The target is a DUF177 domain-containing protein from a Bacteroidota bacterium. Its site combines a central helix and nearby loops with a helix near the C terminus, offering hydrophobic side chains bordered by charged ones.

Target sequence: MKRLEKYAVRISGLGDGDHDFAFDMDGKFFSFFEHSGIEHGNIHAKVVLEKNKGVMALHFHLTGEVEVECDRCLGSFMNPVDTKHTIFLKTGDTPVEIGDNMIMIGREEHEMDISHLLYEFTVLALPLQRIHPAGREGTSGCDPEMIRKLDEYRSVNKKRGNSPDPRWDTLKDMIEKNR

Starting design, a 66-residue minibinder with three helices: QMRVERRIVRKRLRRLREEGRKRPIGGFSREEFEAIVDLMEELLEDARDLRELERLRRYMRRLVSQ

Modelled complex:
């Protein structure tokens, strides 16, 4: 994958304190992430690098909206994004991610590419199910004719794929047995 | 892209496990739910492509749609 070079923060040569950065993520940004289910978007990212006596943290605040494909009807809808994350930075010999919220960066690094973090935080702000919002009275926002067509297609072609890994069948049985 | 997508699924699955420990999800006992999530974690870490990650996401959606 090609690097998104303009989505980087300077991490060296800065005095102690807070350092503000801002980025805008649009359809071009999301086009670098295949199969994301995000078709378009306008996200403003405020990023604050907190640097105090060797402690470094990146504070993210992403606001805006993205156009996503509906998991039920394959149409699209706009989903708002308003999310915050904090990533702690440590210097070390091996660039590596540690747990959910710490990244080890090399001692010679002067910039940190945050494009994948921005993408990740955007996706995590979306619900697990990406379904058209219901109407005011609880009616589905999806086109009912599209739902019917997709249900017909699924019943004809369902369960054609096989995985050689039997654990997928075990998982299916565990979930469906209790239903 | 595979690496970031795996991280996303891992974080969603971890959140799901934590929620299941606070209250029942999907009509499963705590032991049943933990076993389901354990198997999902095994499949997640062995996943080889985006198709398998999407399959896990679908099962996660089914699990919470109770």
């Amino acid at each position: 994958m090609k690097r998104l070079e303009k989505y980087a923060v300077r991490i060296s040569g800065l005095g102690d304190g807070d350092h503000d950065f801002a980025f805008d993520m649009d359809g071009k940004f999301f086009s670098f992430f295949e199969h994301s289910g995000i078709e378009h978007g306008n996200i403003h990212a405020k990023v604050v690098l907190e640097k105090n006596k060797g402690v470094m943290a990146l504070h993210f605040h992403l606001t805006g909206e993205v156009e996503v494909e509906c998991d039920r009807c394959l149409g699209s809808f706009m989903n708002p994004v308003d999310t915050k994350h904090t990533i702690f930075l440590k210097t070390g010999d091996t660039p590596v991610e540690i747990g959910d919220n710490m990244i080890m960066i090399g001692r010679e690094e002067h910039e940190m590419d945050i494009s994948h973090l921005l993408y990740e935080f955007t996706v995590l702000a979306l619900p697990l199910q990406r379904i058209h919002p219901a109407g005011r009275e609880g009616t589905s926002g999806c086109d009912p004719e599209m739902i019917r067509k997709l249900d017909e297609y699924r019943s004809v072609n369902k369960k054609r794929g096989n995985s050689p890994d039997p654990r997928w069948d075990t998982l299916k049985d565990m979930i469906e047995k209790n239903r | 892209q595979m690496r970031v997508e795996r991280r996303i699924v891992r974080k969603r699955l971890r959140r799901l496990r934590e929620e299941g420990r606070k209250r029942p999800i999907g009509g499963f006992s705590r032991e049943e739910f933990e076993a389901i999530v354990d198997l999902m974690e095994e499949l997640l870490e062995d996943a080889r492509d985006l198709r398998e990650l999407e399959r896990l996401r679908r099962y996660m959606r089914r699990l919470v749609s109770q």

Structures and effects on binding alike come from computation, and none has been measured. Each round alters the template, meaning the best design so far. Substitutions and numbered positions refer to the binder, while names such as W168 belong to the target unless marked otherwise.

Round 1 substitutes R to N at position 14, D to Q at position 46 and Q to L at position 66. The thing to know is that this set weakens the predicted interaction. Position 14 loses its salt bridge to D100 and position 46 its bridge to R167, while the terminal leucine only grazes I175. The lost charge pairing is the likely cost.

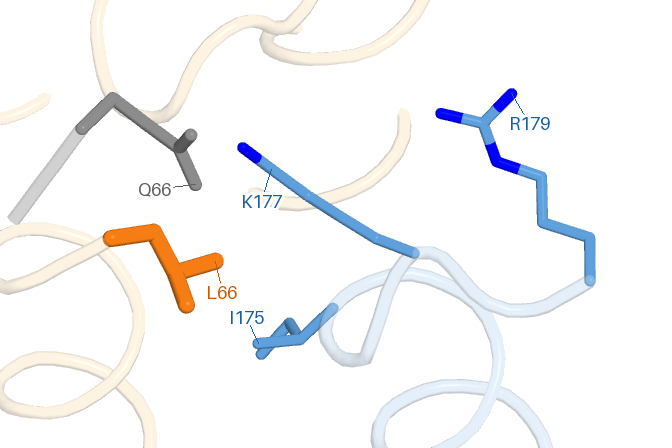
Q to L at position 66 near I175, K177 and R179, with the old side chain gray, the new one orange and target residues blue. These views use one predicted model apiece and draw its polar contacts as dashes; only those that persist from model to model count as bonds in the text.

With R to S at position 15 and R to H at position 62 in round 2, predicted binding is about the same as the template's. Position 15 gives up only a glancing touch on L124. In helix 3, histidine trades a salt bridge with E176 for packing against I175, suggesting that this bridge is replaceable.

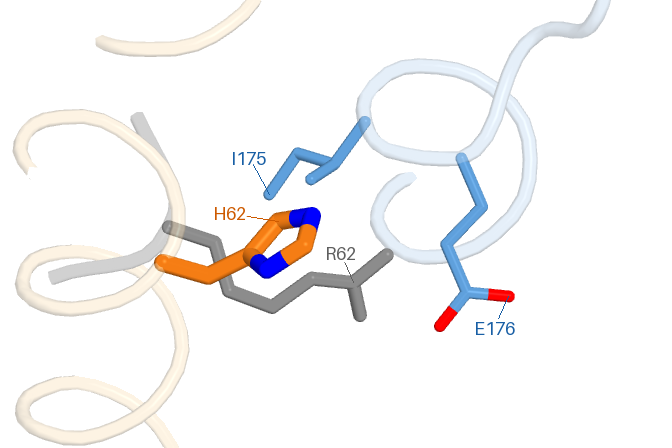
R to H at position 62, beside target I175 and E176.

In round 3, modelled affinity after L to V at position 43 and Y to F at position 59 stands below the template's. The shorter valine keeps R167 and W168 but no longer reaches L171, and phenylalanine, lacking the hydroxyl, loses K172. Either could loosen the grip on the target's C-terminal helix.

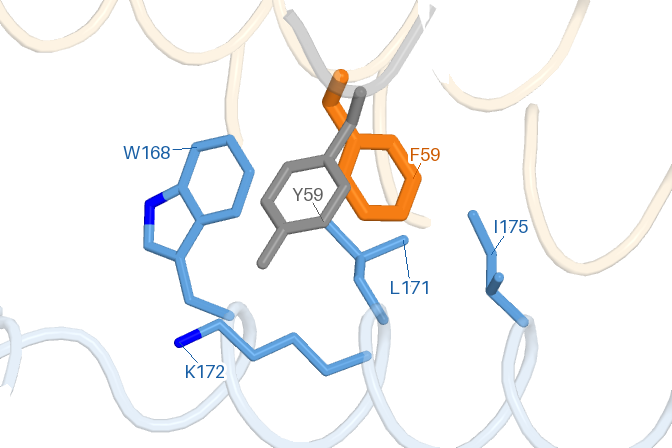
Y to F at position 59, with target W168, L171, K172 and I175.

Round 4 brings R to L at position 7, F to M at position 28 and R to Q at position 62, which together weaken the computed interaction. Leucine touches E120 but cannot keep arginine's salt bridges to E97 and E120. Methionine, in the binder's loop, retains N178 but loses I175. Position 62 makes the trade tolerated in round 2, so suspicion falls on the other two.

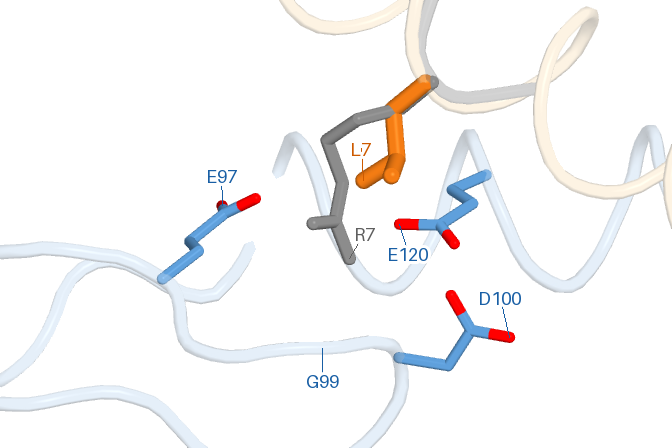
R to L at position 7, near target E97, D100 and E120.

With R to P at position 15, L to A at position 50 and E to L at position 52 in round 5, binding is predicted to be weaker than the template's. Positions 50 and 52 still meet H35 and W168 respectively, so the contacts explain little. Proline, which lacks a backbone hydrogen-bond donor, may disturb helix 1.

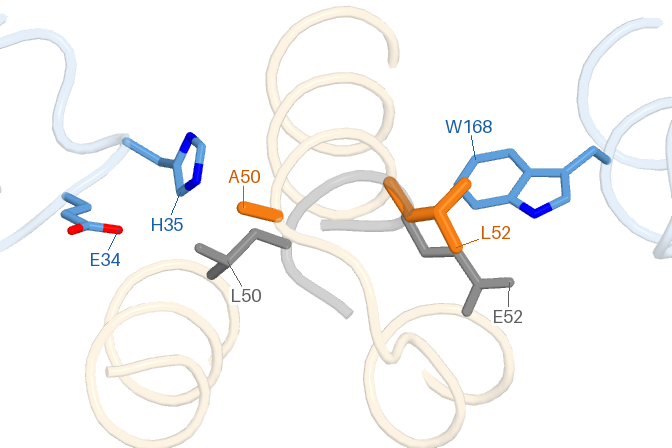
E to L at position 52 and L to A at position 50, with target E34, H35 and W168.

In round 6, expected affinity after I to L at position 8, I to W at position 36 and Y to E at position 59 falls far below the template's. Position 8 keeps Y119, E120 and V123 and adds L124. Tryptophan, however, leaves M174 and I175 for L171, and glutamate only brushes W168 where tyrosine also covered L171, K172 and I175. Added bulk and charge probably suit this hydrophobic face poorly.

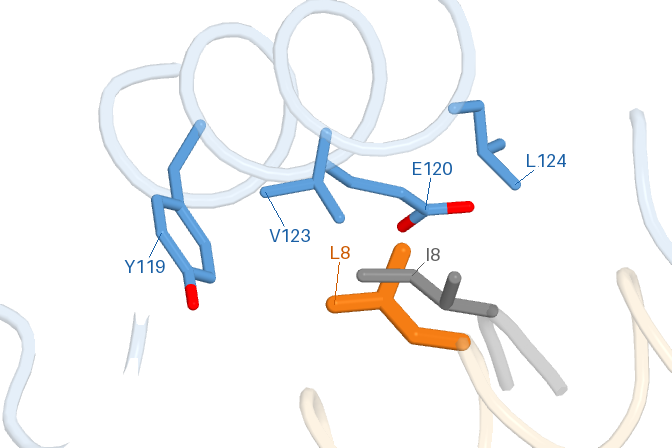
I to L at position 8, against target Y119, E120, V123 and L124.

Round 7 pairs R to Q at position 12 with R to K at position 61, and the pair strengthens the predicted interaction. Glutamine gives up hydrogen bonds to the backbone of V123 and L126, while lysine keeps the D71 salt bridge but loses Q129. These contacts do not explain the gain. Both substitutions enter the template.

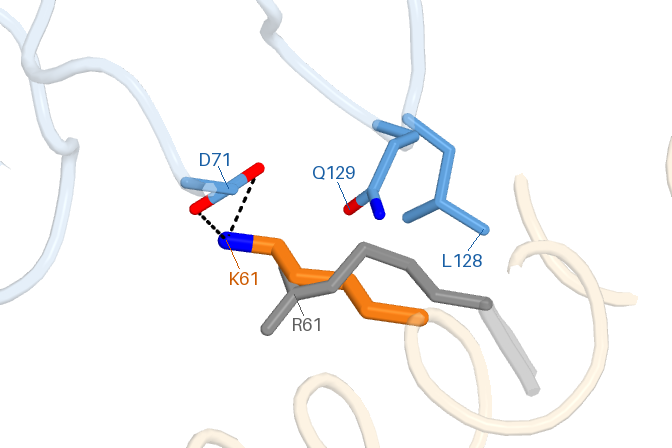
R to K at position 61, with target D71, L128 and Q129.

With E to I at position 5 and L to R at position 50 in round 8, modelled binding roughly matches the template's. Position 5 loses its hydrogen bond and packing with Y119, and position 50 exchanges H35 packing for a salt bridge to E34. The effects may cancel, and neither substitution is kept.

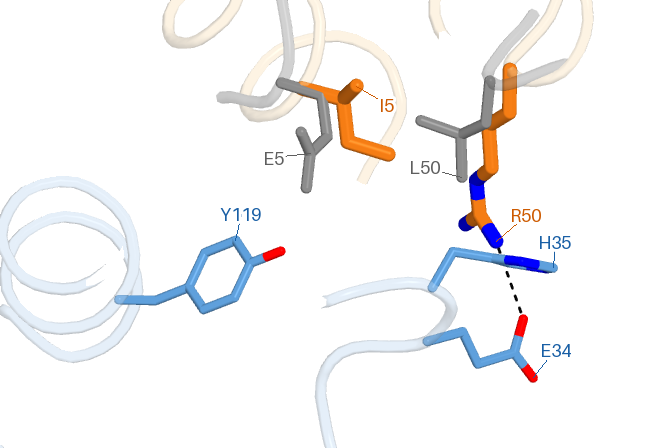
L to R at position 50 and E to I at position 5, with target E34, H35 and Y119.

In round 9, predicted affinity after E to D at position 32 and E to K at position 54 stands about level with the template's. Position 32 loses only a faint contact with N178, and lysine rests against H35 without glutamate's hydrogen bond, which appears dispensable. The template stays.

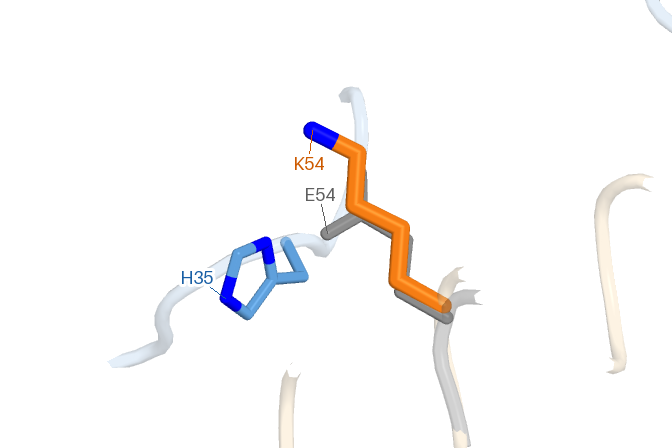
E to K at position 54, beside target H35.

Round 10 combines F to H at position 28, Y to L at position 59 and L to A at position 63, a set that strengthens the computed interaction. Histidine leaves N178 but stays against I175 and hydrogen-bonds to its backbone. Leucine drops K172 yet still covers W168, L171 and I175. Position 63, previously without a stable contact, now meets I175 and makes a backbone hydrogen bond to R179, and binder E32 pairs with K177. Smaller side chains may let the target's tail settle closer, though none can be credited alone. All three enter the template.

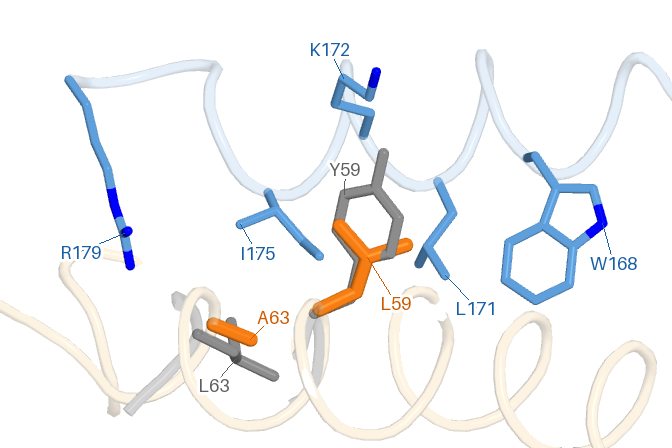
Y to L at position 59 and L to A at position 63, with target W168, L171, K172, I175 and R179.

With R to V at position 3, M to Y at position 40 and R to L at position 57 in round 11, predicted binding is far weaker than the template's. Position 3 loses a light touch on E97, and position 57 sheds a like-charge approach to R130. Tyrosine loses methionine's packing on L171, while binder H28 and E32 let go of I175 and K177. The ring may be too bulky for this seam.

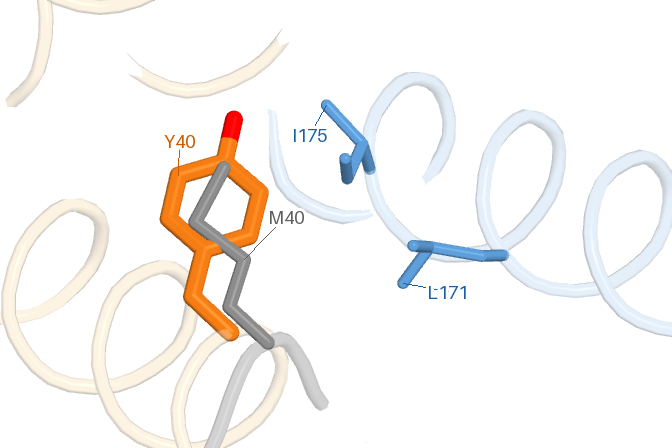
M to Y at position 40, near target L171 and I175.

In round 12, computed affinity after Q to F at position 1, E to Y at position 42 and V to L at position 64 lies far below the template's. Phenylalanine moves from F33 to F32 and loses the hydrogen bond to the E34 backbone, while leucine adds L128 to its Q129 contact. Tyrosine forfeits the salt bridge to R167, which also parts from binder L39, plausibly a major cost.

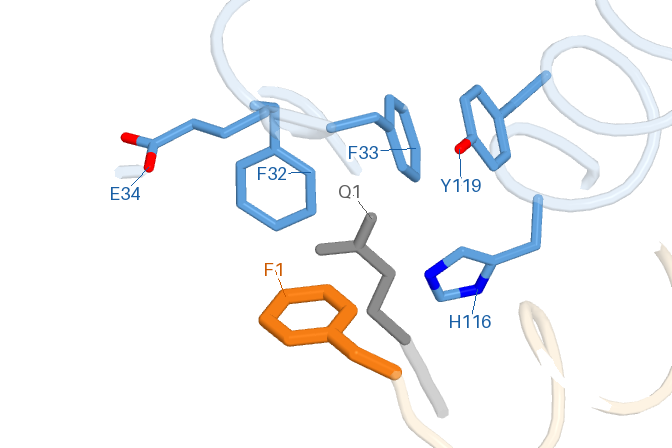
Q to F at position 1, with target F32, F33, E34, H116 and Y119.

Round 13 makes Q to S at position 1 and A to L at position 63, which leave the predicted interaction essentially alone. Serine releases F33 and E34, and leucine keeps I175 but loses the backbone bond to R179. Neither original residue seems essential, and the template is unchanged.

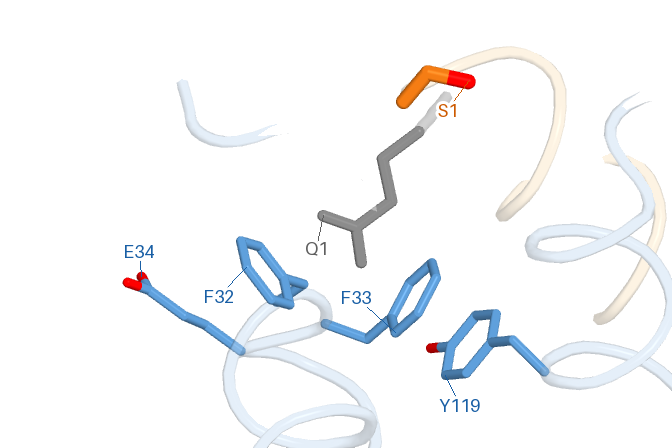
Q to S at position 1, near target F32, F33, E34 and Y119.

With Q to L at position 1, L to I at position 43 and A to L at position 63 in round 14, modelled binding is weaker than the template's. Position 1 keeps F33 without the E34 bond, and position 63 behaves as in round 13. Isoleucine meets the same R167, W168 and L171, so the contacts offer no clear cause. Like valine in round 3, it branches near the backbone and may fit this helix less well.

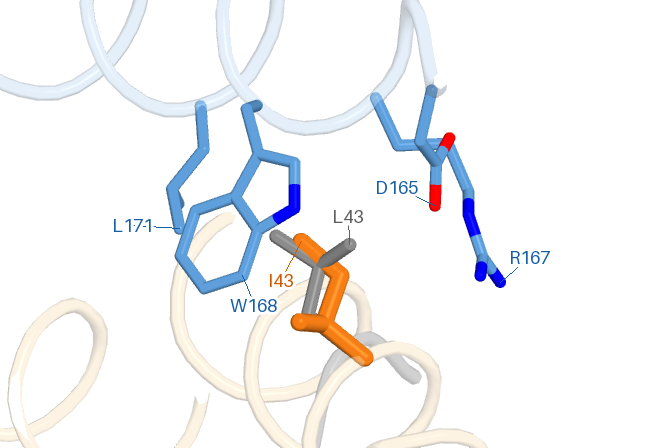
L to I at position 43, with target D165, R167, W168 and L171.

In round 15, expected affinity after Q to S at position 1, R to K at position 14 and E to Q at position 32 is about level with the template's. Position 1 again releases F33 and E34, and position 32 loses its K177 bridge. Lysine preserves the D100 bridge, suggesting that either positive side chain serves. Nothing is carried forward.

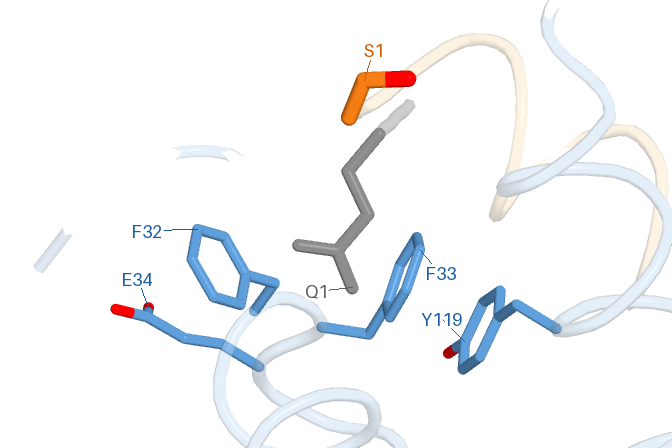
Q to S at position 1, alongside target F32, F33, E34 and Y119.

Round 16 applies Q to R at position 12, K to R at position 61 and A to L at position 63, and these reversions weaken the predicted interaction. Position 12 regains its backbone bonds to V123 and L126 but sits near the like-charged R130, and binder R15 loses L124. Position 61 keeps D71 but loses L128, and position 63 again loses R179. Repulsion from R130 may contribute, though it is not isolated.

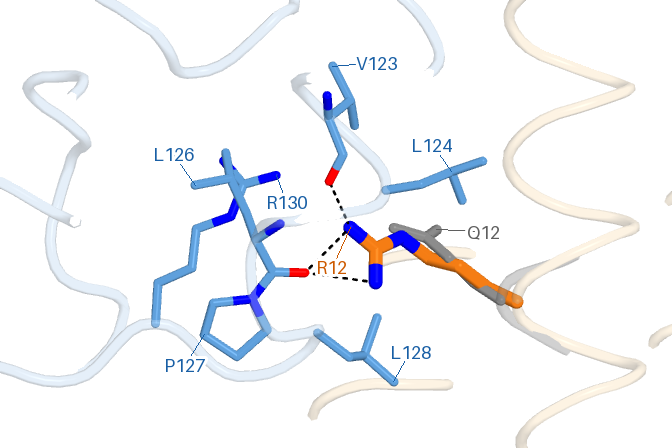
Q to R at position 12, with target V123, L124, L126, L128 and R130.

The best design is the round 10 template, predicted to bind better than the start. It carries binder residues Q12, H28, L59, K61 and A63.

Final sequence: QMRVERRIVRKQLRRLREEGRKRPIGGHSREEFEAIVDLMEELLEDARDLRELERLRRLMKRAVSQ

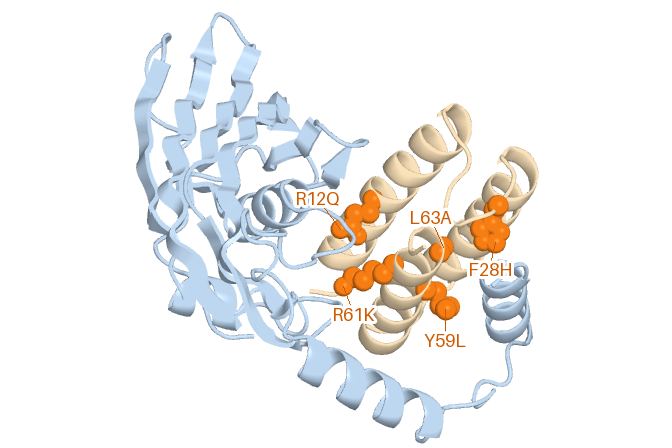
The final complex, with the target pale blue, the binder pale orange and side chains that differ from the start as orange spheres.

The predictions favor a close hydrophobic fit around target W168, L171, M174 and I175, supplied by binder I36, L39, M40, L43, L56 and L59, with binder H28 bonding to the I175 backbone. Aliphatic side chains at positions 4 and 8 cover Y119 on the central helix, and those at 16 and 60 meet L128. Around these patches they favor complementary charges: positive at positions 7, 11 and 14 for E97, E120 and D100, positive at 61 for D71, and negative at 42 and 46 for R167. Glutamine at 12 with lysine at 61 is preferred to a pair of arginines, while positions 1, 32, 54, 62 and 63 tolerate some change.

Because substitutions come in groups, the things to avoid are inferences. The predictions disfavor designs with large rings at positions 36 or 40, a negative charge at 59, valine or isoleucine at 43, proline within helix 1, or neutral replacements for the salt bridges at 7, 14, 42 and 46.